Designing an antibody Fv against a DUF951 protein

The target is a DUF951 domain-containing protein from Bacillota.

Target sequence: MKQEYTVGDIVETKKPHPCGSREWEITRTGADYKIKCQGCGRIVMLSYPDFIRRVKRITKKNGQA

Starting Fv, numbered sequentially along each chain: VH: EVQLVQSGAEVKKPGESLKISCKGSGYTSTDYFIGWVRQMPGEGLEWLGIIFVATSFTKYSPSFQGQVTISVDKSINTAYLHWSSLKASDTAMYFCARIDEDDDDDDGFTYKIDPWGQGTLVTVSS VL: EIQMTQSPSTLSASVGDRVTITCRASQSVDDELAWYQQKPGKAPKLLIYKASTLQSGVPSRFSASGSGTEFTLTISGLQPDDFATYYCQQLYGGPLAFGQGTKVEIK

Every structure and outcome here is a computed prediction, and none comes from measurement.

Q: Heavy Asp31 forms a salt bridge with target Arg42, and light Glu32 with target Lys15. What happens on swapping heavy aspartate 31 to lysine and light glutamate 32 to leucine?

A: The variant is predicted to be neutral and is not kept. Both bridges disappear, but light Leu32 rests against target Lys15 and Pro16, so nonpolar contact may offset the loss.

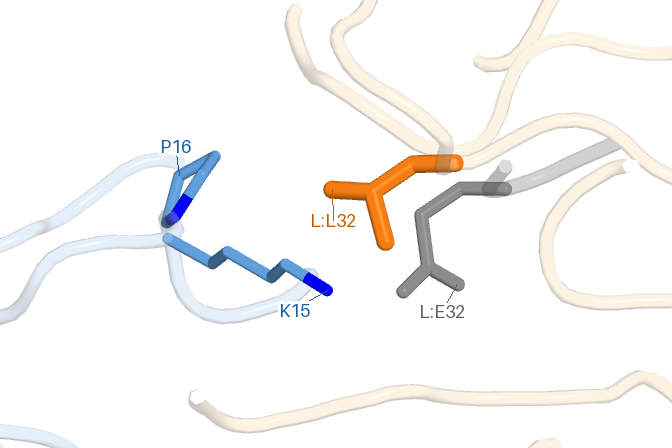
Light glutamate 32 to leucine, with the old side chain gray, the new one orange, and target Lys15 and Pro16 blue. Only one of the repeated predictions is pictured each time, with dashes for its possible hydrogen bonds; the text counts only contacts that most of the models share.

Q: Heavy Phe52 lies against target Cys40 and Arg42, while heavy Thr55 touches target Gly41 and hydrogen-bonds to the Cys40 backbone. What about heavy phenylalanine 52 to tyrosine with threonine 55 to lysine?

A: The calculation disfavors the pair. Heavy Tyr52 keeps the ring's contacts, but heavy Lys55 and Lys59 lack the earlier hydrogen bonds to the target backbone, a plausible cost.

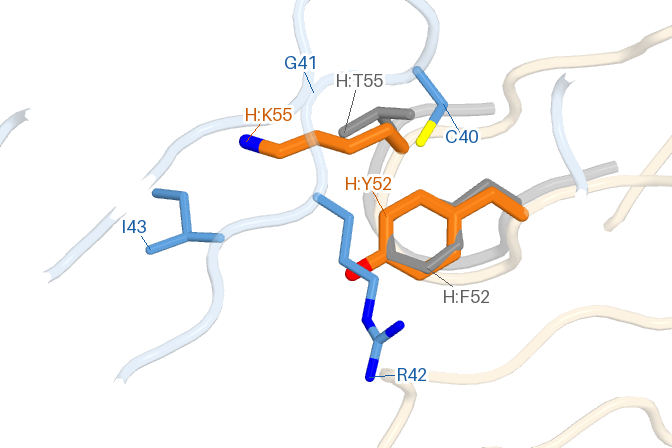
Heavy phenylalanine 52 to tyrosine and threonine 55 to lysine, beside target Cys40, Gly41 and Arg42.

Q: Light Pro95 has no lasting contact with the target. How does light proline 95 to asparagine fare?

A: It is predicted to be beneficial and is carried forward. Light Asn95 makes no consistent contact either, so the contacts do not explain the gain.

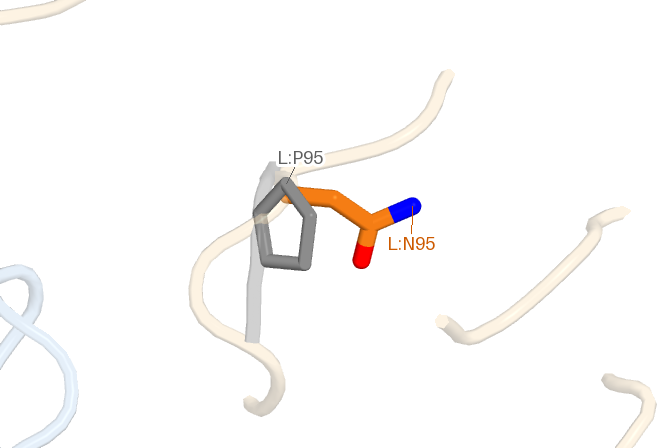
Light proline 95 to asparagine, with no target residue near enough to draw.

Q: Heavy Phe57 covers target Cys19, Gly39 and Cys40. What does heavy phenylalanine 57 to tryptophan do?

A: This swap is predicted to be neutral and is set aside. Tryptophan keeps those contacts and hydrogen-bonds to the target Gly39 backbone, while heavy Lys59 loses its bond to target Cys19. The two effects may cancel.

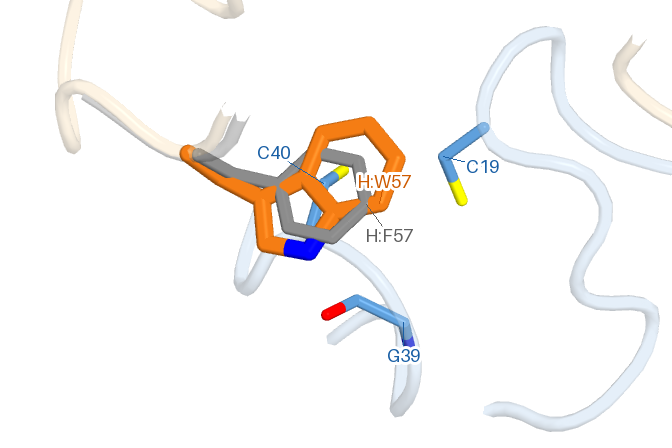
Heavy phenylalanine 57 to tryptophan, beside target Cys19, Gly39 and Cys40.

Q: Heavy Phe33 sits against target His17, Pro18 and Cys19. What follows from heavy phenylalanine 33 to histidine?

A: It is strongly disfavored by the calculation. Histidine only grazes target His17 and Arg42. Heavy Phe52 takes over the vacated patch, and both it and heavy Asp31 lose target Arg42. A smaller, more polar ring probably covers this surface poorly.

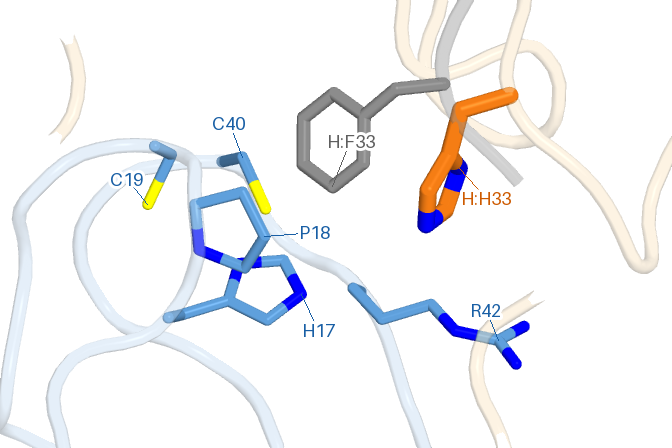
Heavy phenylalanine 33 to histidine, beside target His17, Pro18, Cys19 and Arg42.

Q: Heavy Glu101 forms salt bridges with target Arg42 and Arg54. What if heavy glutamate 101 to isoleucine accompanies heavy phenylalanine 57 to tryptophan, over target Cys19, Gly39 and Cys40?

A: The calculation favors this variant, making it the best design so far. Heavy Ile101 meets target Pro18 and Arg42, while heavy Asp103 picks up the Arg42 bridge. Since the tryptophan alone is neutral, isoleucine likely makes the difference, adding nonpolar contact while a neighbor pairs the charge.

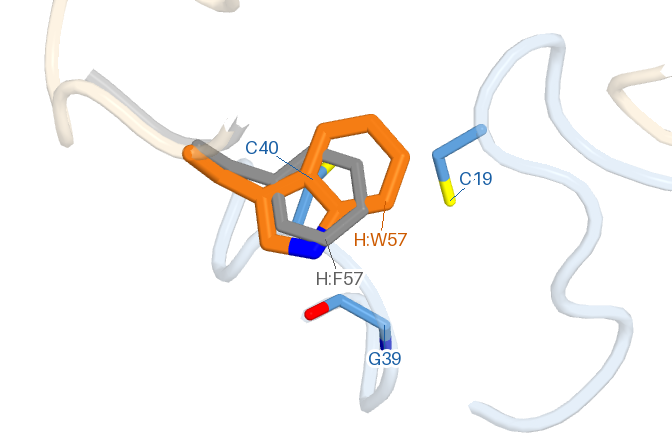
Heavy phenylalanine 57 to tryptophan, with target Cys19, Gly39 and Cys40.

Q: Heavy Thr55 bonds to target Cys40, heavy Ile101 touches target Pro18 and Arg42, and light Asp31 pairs with target Lys15. What about heavy threonine 55 to serine, heavy isoleucine 101 to threonine and light aspartate 31 to serine?

A: Together they are predicted to be strongly deleterious. All those contacts fade, as does the heavy Asp103 salt bridge. The smaller side chains may fall short, though none can be blamed alone.

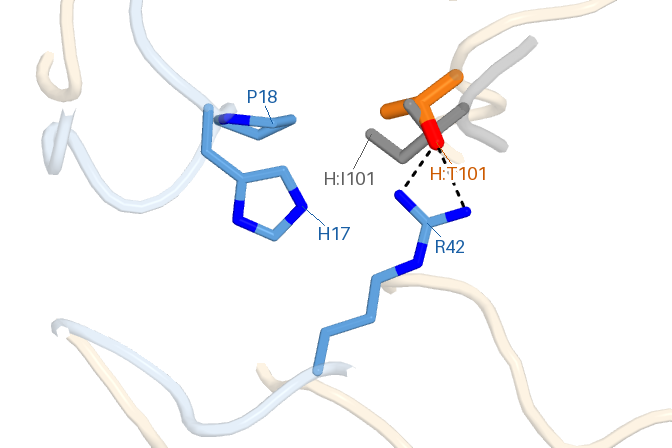
Heavy isoleucine 101 to threonine, beside target His17, Pro18 and Arg42.

Q: Heavy Ile101 touches target Pro18 and Arg42, and heavy Asp103 engages target Arg42, Val44 and Arg54. How does heavy isoleucine 101 to glutamate with aspartate 103 to glutamine fare?

A: The pair is disfavored by the calculation. Heavy Glu101 bridges to target Arg54, but heavy Gln103 disengages. Heavy Asp100 now pairs with target Arg42, so lost packing and backbone bonds may matter more than charge.

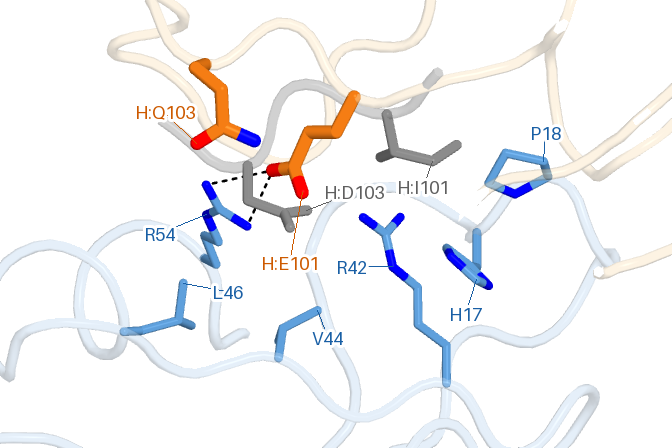
Heavy isoleucine 101 to glutamate and aspartate 103 to glutamine, beside target Pro18, Arg42, Val44 and Arg54.

Q: Heavy Asp106 hydrogen-bonds through its backbone to target Arg53. What does heavy aspartate 106 to glycine do?

A: The predicted effect is neutral, and the swap is not kept. Glycine only brushes target Arg53 and Arg54, suggesting that the aspartate contributes little here.

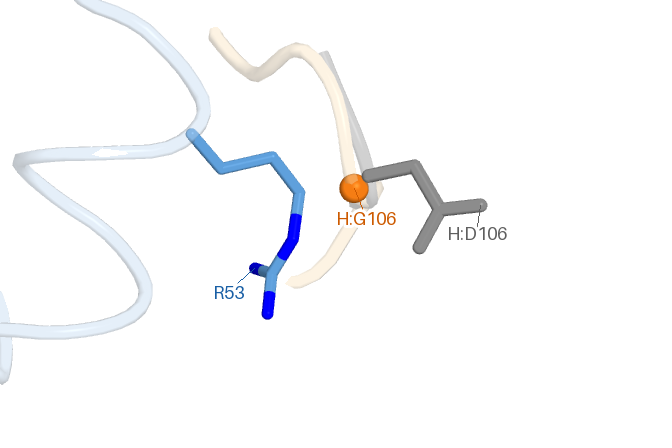
Heavy aspartate 106 to glycine, beside target Arg53.

Q: Heavy Asp31 pairs with target Arg42, while light Tyr92 touches target Pro16 and hydrogen-bonds to target Arg22. What about heavy aspartate 31 to glutamate with light tyrosine 92 to leucine?

A: The calculation strongly disfavors them. Heavy Glu31 keeps the charge but loses the bridge, and light Leu92 retains only target Pro16. Losing both polar links is the likely cause.

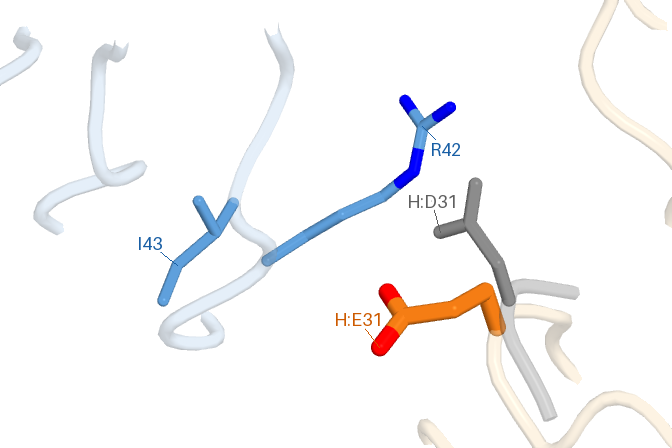
Heavy aspartate 31 to glutamate, beside target Arg42 and Ile43.

Q: Heavy Asp31 pairs with target Arg42, heavy Asp106 bonds to target Arg53, and heavy Gly108 skims target Lys15 and Arg54. What follows from heavy aspartate 31 to arginine, aspartate 106 to proline and glycine 108 to tyrosine?

A: This variant is predicted to be strongly deleterious. Proline keeps the backbone bond and tyrosine adds contacts, but heavy Arg31, despite new hydrogen bonds, puts positive charge beside target Arg42. Light Glu32 also loses its bridge to target Lys15. These electrostatic costs may outweigh the gains.

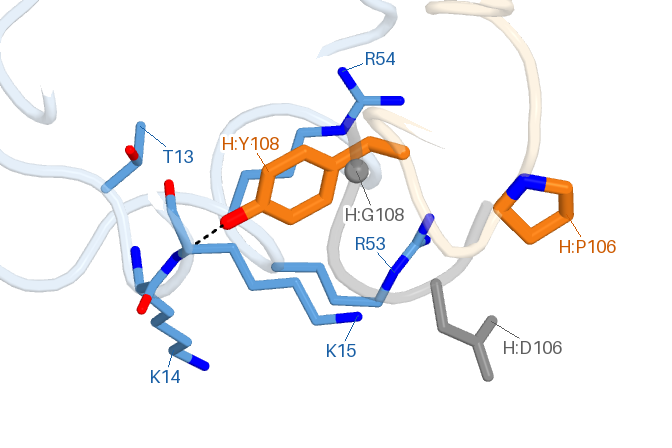
Heavy glycine 108 to tyrosine and aspartate 106 to proline, beside target Lys15, Arg53 and Arg54.

Q: Heavy Thr55 bonds to target Cys40, light Gly93 grazes target Pro16 and Gly20, and light Gly94 shares a backbone hydrogen bond with target Pro18. What about heavy threonine 55 to serine, light glycine 93 to tyrosine and light glycine 94 to threonine?

A: The combination is strongly disfavored by the calculation. No reliable binding arrangement emerges, so contacts cannot explain it. Possibly the light loop needs glycine's small size or flexibility.

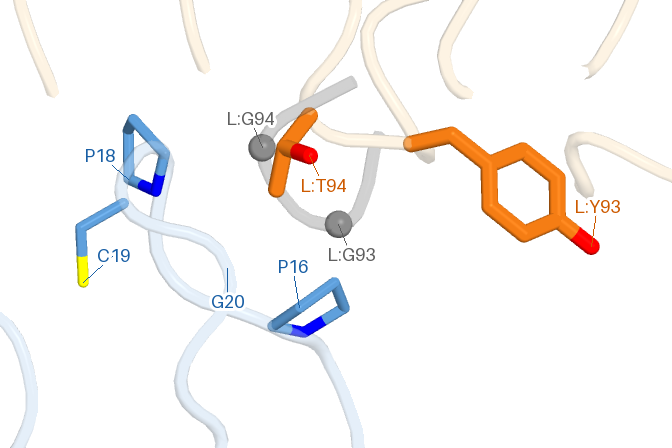
Light glycine 93 to tyrosine and glycine 94 to threonine, with target Pro16, Pro18 and Gly20.

Q: Heavy Asp31 pairs with target Arg42, and heavy Asp107 rests against target Lys15, which light Asp30 just reaches. How do heavy aspartate 31 to threonine, heavy aspartate 107 to threonine and light aspartate 30 to arginine fare?

A: They are predicted to be deleterious. Heavy Thr31 disengages, heavy Thr107 hydrogen-bonds to target Lys15, and light Arg30 skims target Lys14 and Lys15. Removing acids probably suits this basic surface poorly.

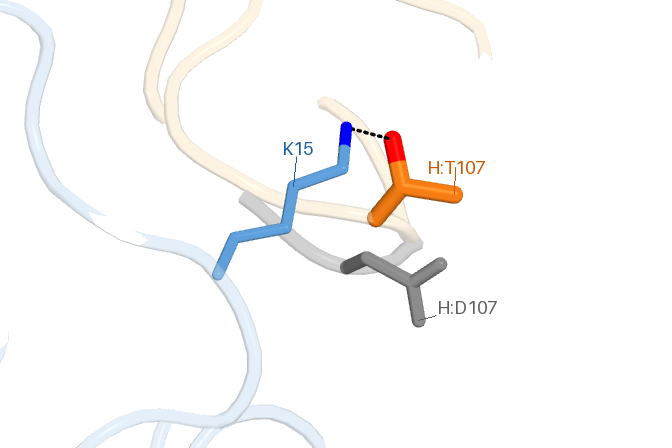
Heavy aspartate 107 to threonine, beside target Lys15.

Q: Heavy Asp107 touches target Lys15, and light Tyr92 engages target Pro16 and Arg22. What happens with heavy aspartate 107 to phenylalanine and light tyrosine 92 to arginine?

A: The calculation disfavors this variant. Phenylalanine still meets target Lys15, but light Arg92 gives up the tyrosine's contacts and sits near target Arg22, where repulsion is likely.

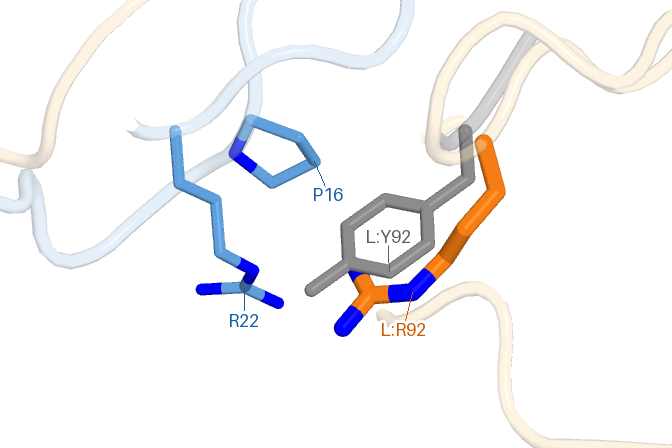
Light tyrosine 92 to arginine, beside target Pro16 and Arg22.

Q: Heavy Phe33 touches target His17, heavy Asp106 bonds to target Arg53, and heavy Phe109 covers target Thr13, Lys15, His17 and Trp24. What about heavy phenylalanine 33 to tyrosine, aspartate 106 to glycine and phenylalanine 109 to tryptophan?

A: The trio is predicted to be beneficial and is carried forward. Heavy Tyr33 meets target Cys40, and the heavy Gly106 backbone bonds to target Arg53 and Arg54. Heavy Trp109 spans target His17, Pro18, Trp24 and Val44 and hydrogen-bonds to the Pro16 backbone. Heavy Asp102 replaces heavy Asp31 and Asp103 in bridging to target Arg42. The larger ring may fill this patch better, but no variant isolates it.

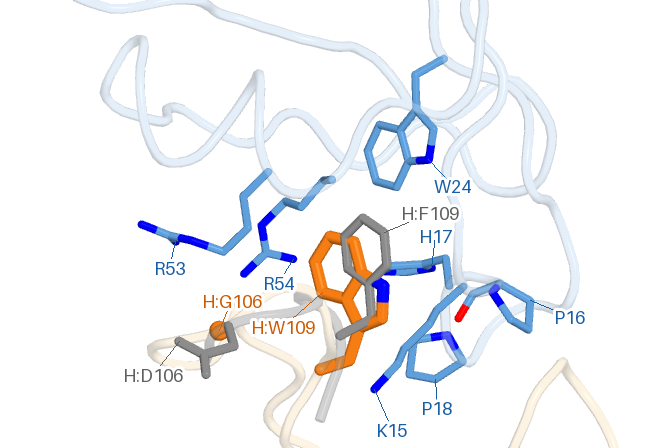
Heavy phenylalanine 109 to tryptophan and aspartate 106 to glycine, beside target Pro16, His17, Trp24, Arg53 and Arg54.

Q: Heavy Ile101 now engages target His17, Pro18 and Arg42, and heavy Asp104 pairs with target Arg54. What follows from heavy isoleucine 101 to threonine with aspartate 104 to glycine?

A: The calculation strongly disfavors the pair. Threonine keeps target Pro18 and Arg42 but loses His17, glycine retains only a backbone bond to target Arg54, and the heavy Asp102 bridge breaks. Reduced packing and charge pairing may both contribute.

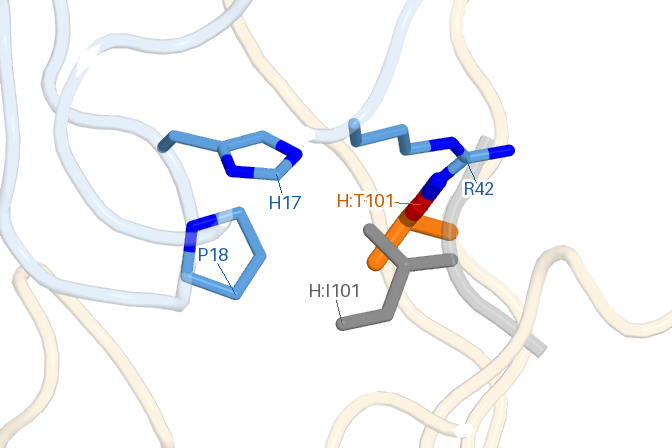
Heavy isoleucine 101 to threonine, with target His17, Pro18 and Arg42.

The best design overall carries light Asn95 and heavy Tyr33, Trp57, Ile101, Gly106 and Trp109, and the calculation strongly favors it over the start.

Its sequence: VH: EVQLVQSGAEVKKPGESLKISCKGSGYTSTDYYIGWVRQMPGEGLEWLGIIFVATSWTKYSPSFQGQVTISVDKSINTAYLHWSSLKASDTAMYFCARIDIDDDDGDGWTYKIDPWGQGTLVTVSS VL: EIQMTQSPSTLSASVGDRVTITCRASQSVDDELAWYQQKPGKAPKLLIYKASTLQSGVPSRFSASGSGTEFTLTISGLQPDDFATYYCQQLYGGNLAFGQGTKVEIK

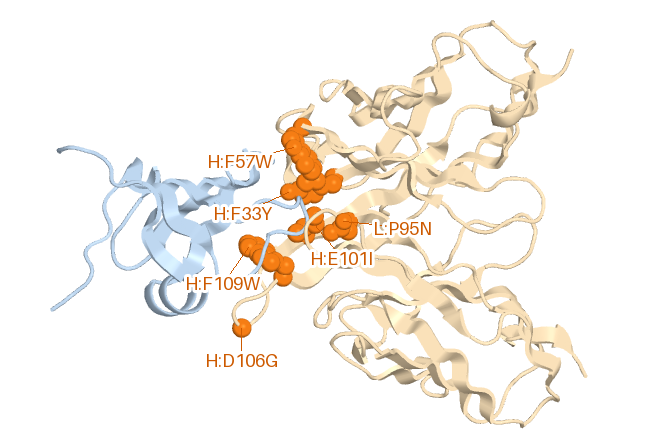
The final complex, with the target pale blue, the binder pale orange and side chains changed from the start as orange spheres.

The predictions favor nonpolar cover for target His17, Pro18, Cys19 and Cys40: isoleucine at heavy 101, tryptophan at heavy 109, and large aromatic rings at heavy 33, 52 and 57. They also favor keeping heavy Thr55 and light Gly94, which hydrogen-bond to the target backbone, and light Tyr92 against target Pro16. Around these, acids meet the target's positive charges, with heavy Asp102 at target Arg42, heavy Asp104 at target Arg54, and heavy Asp107 and light Asp30 at target Lys15.

Though most of the evidence comes from combined swaps, the predictions advise against histidine at heavy 33, threonine at heavy 101, bulk at light 93 and 94, and arginine facing the target's basic residues.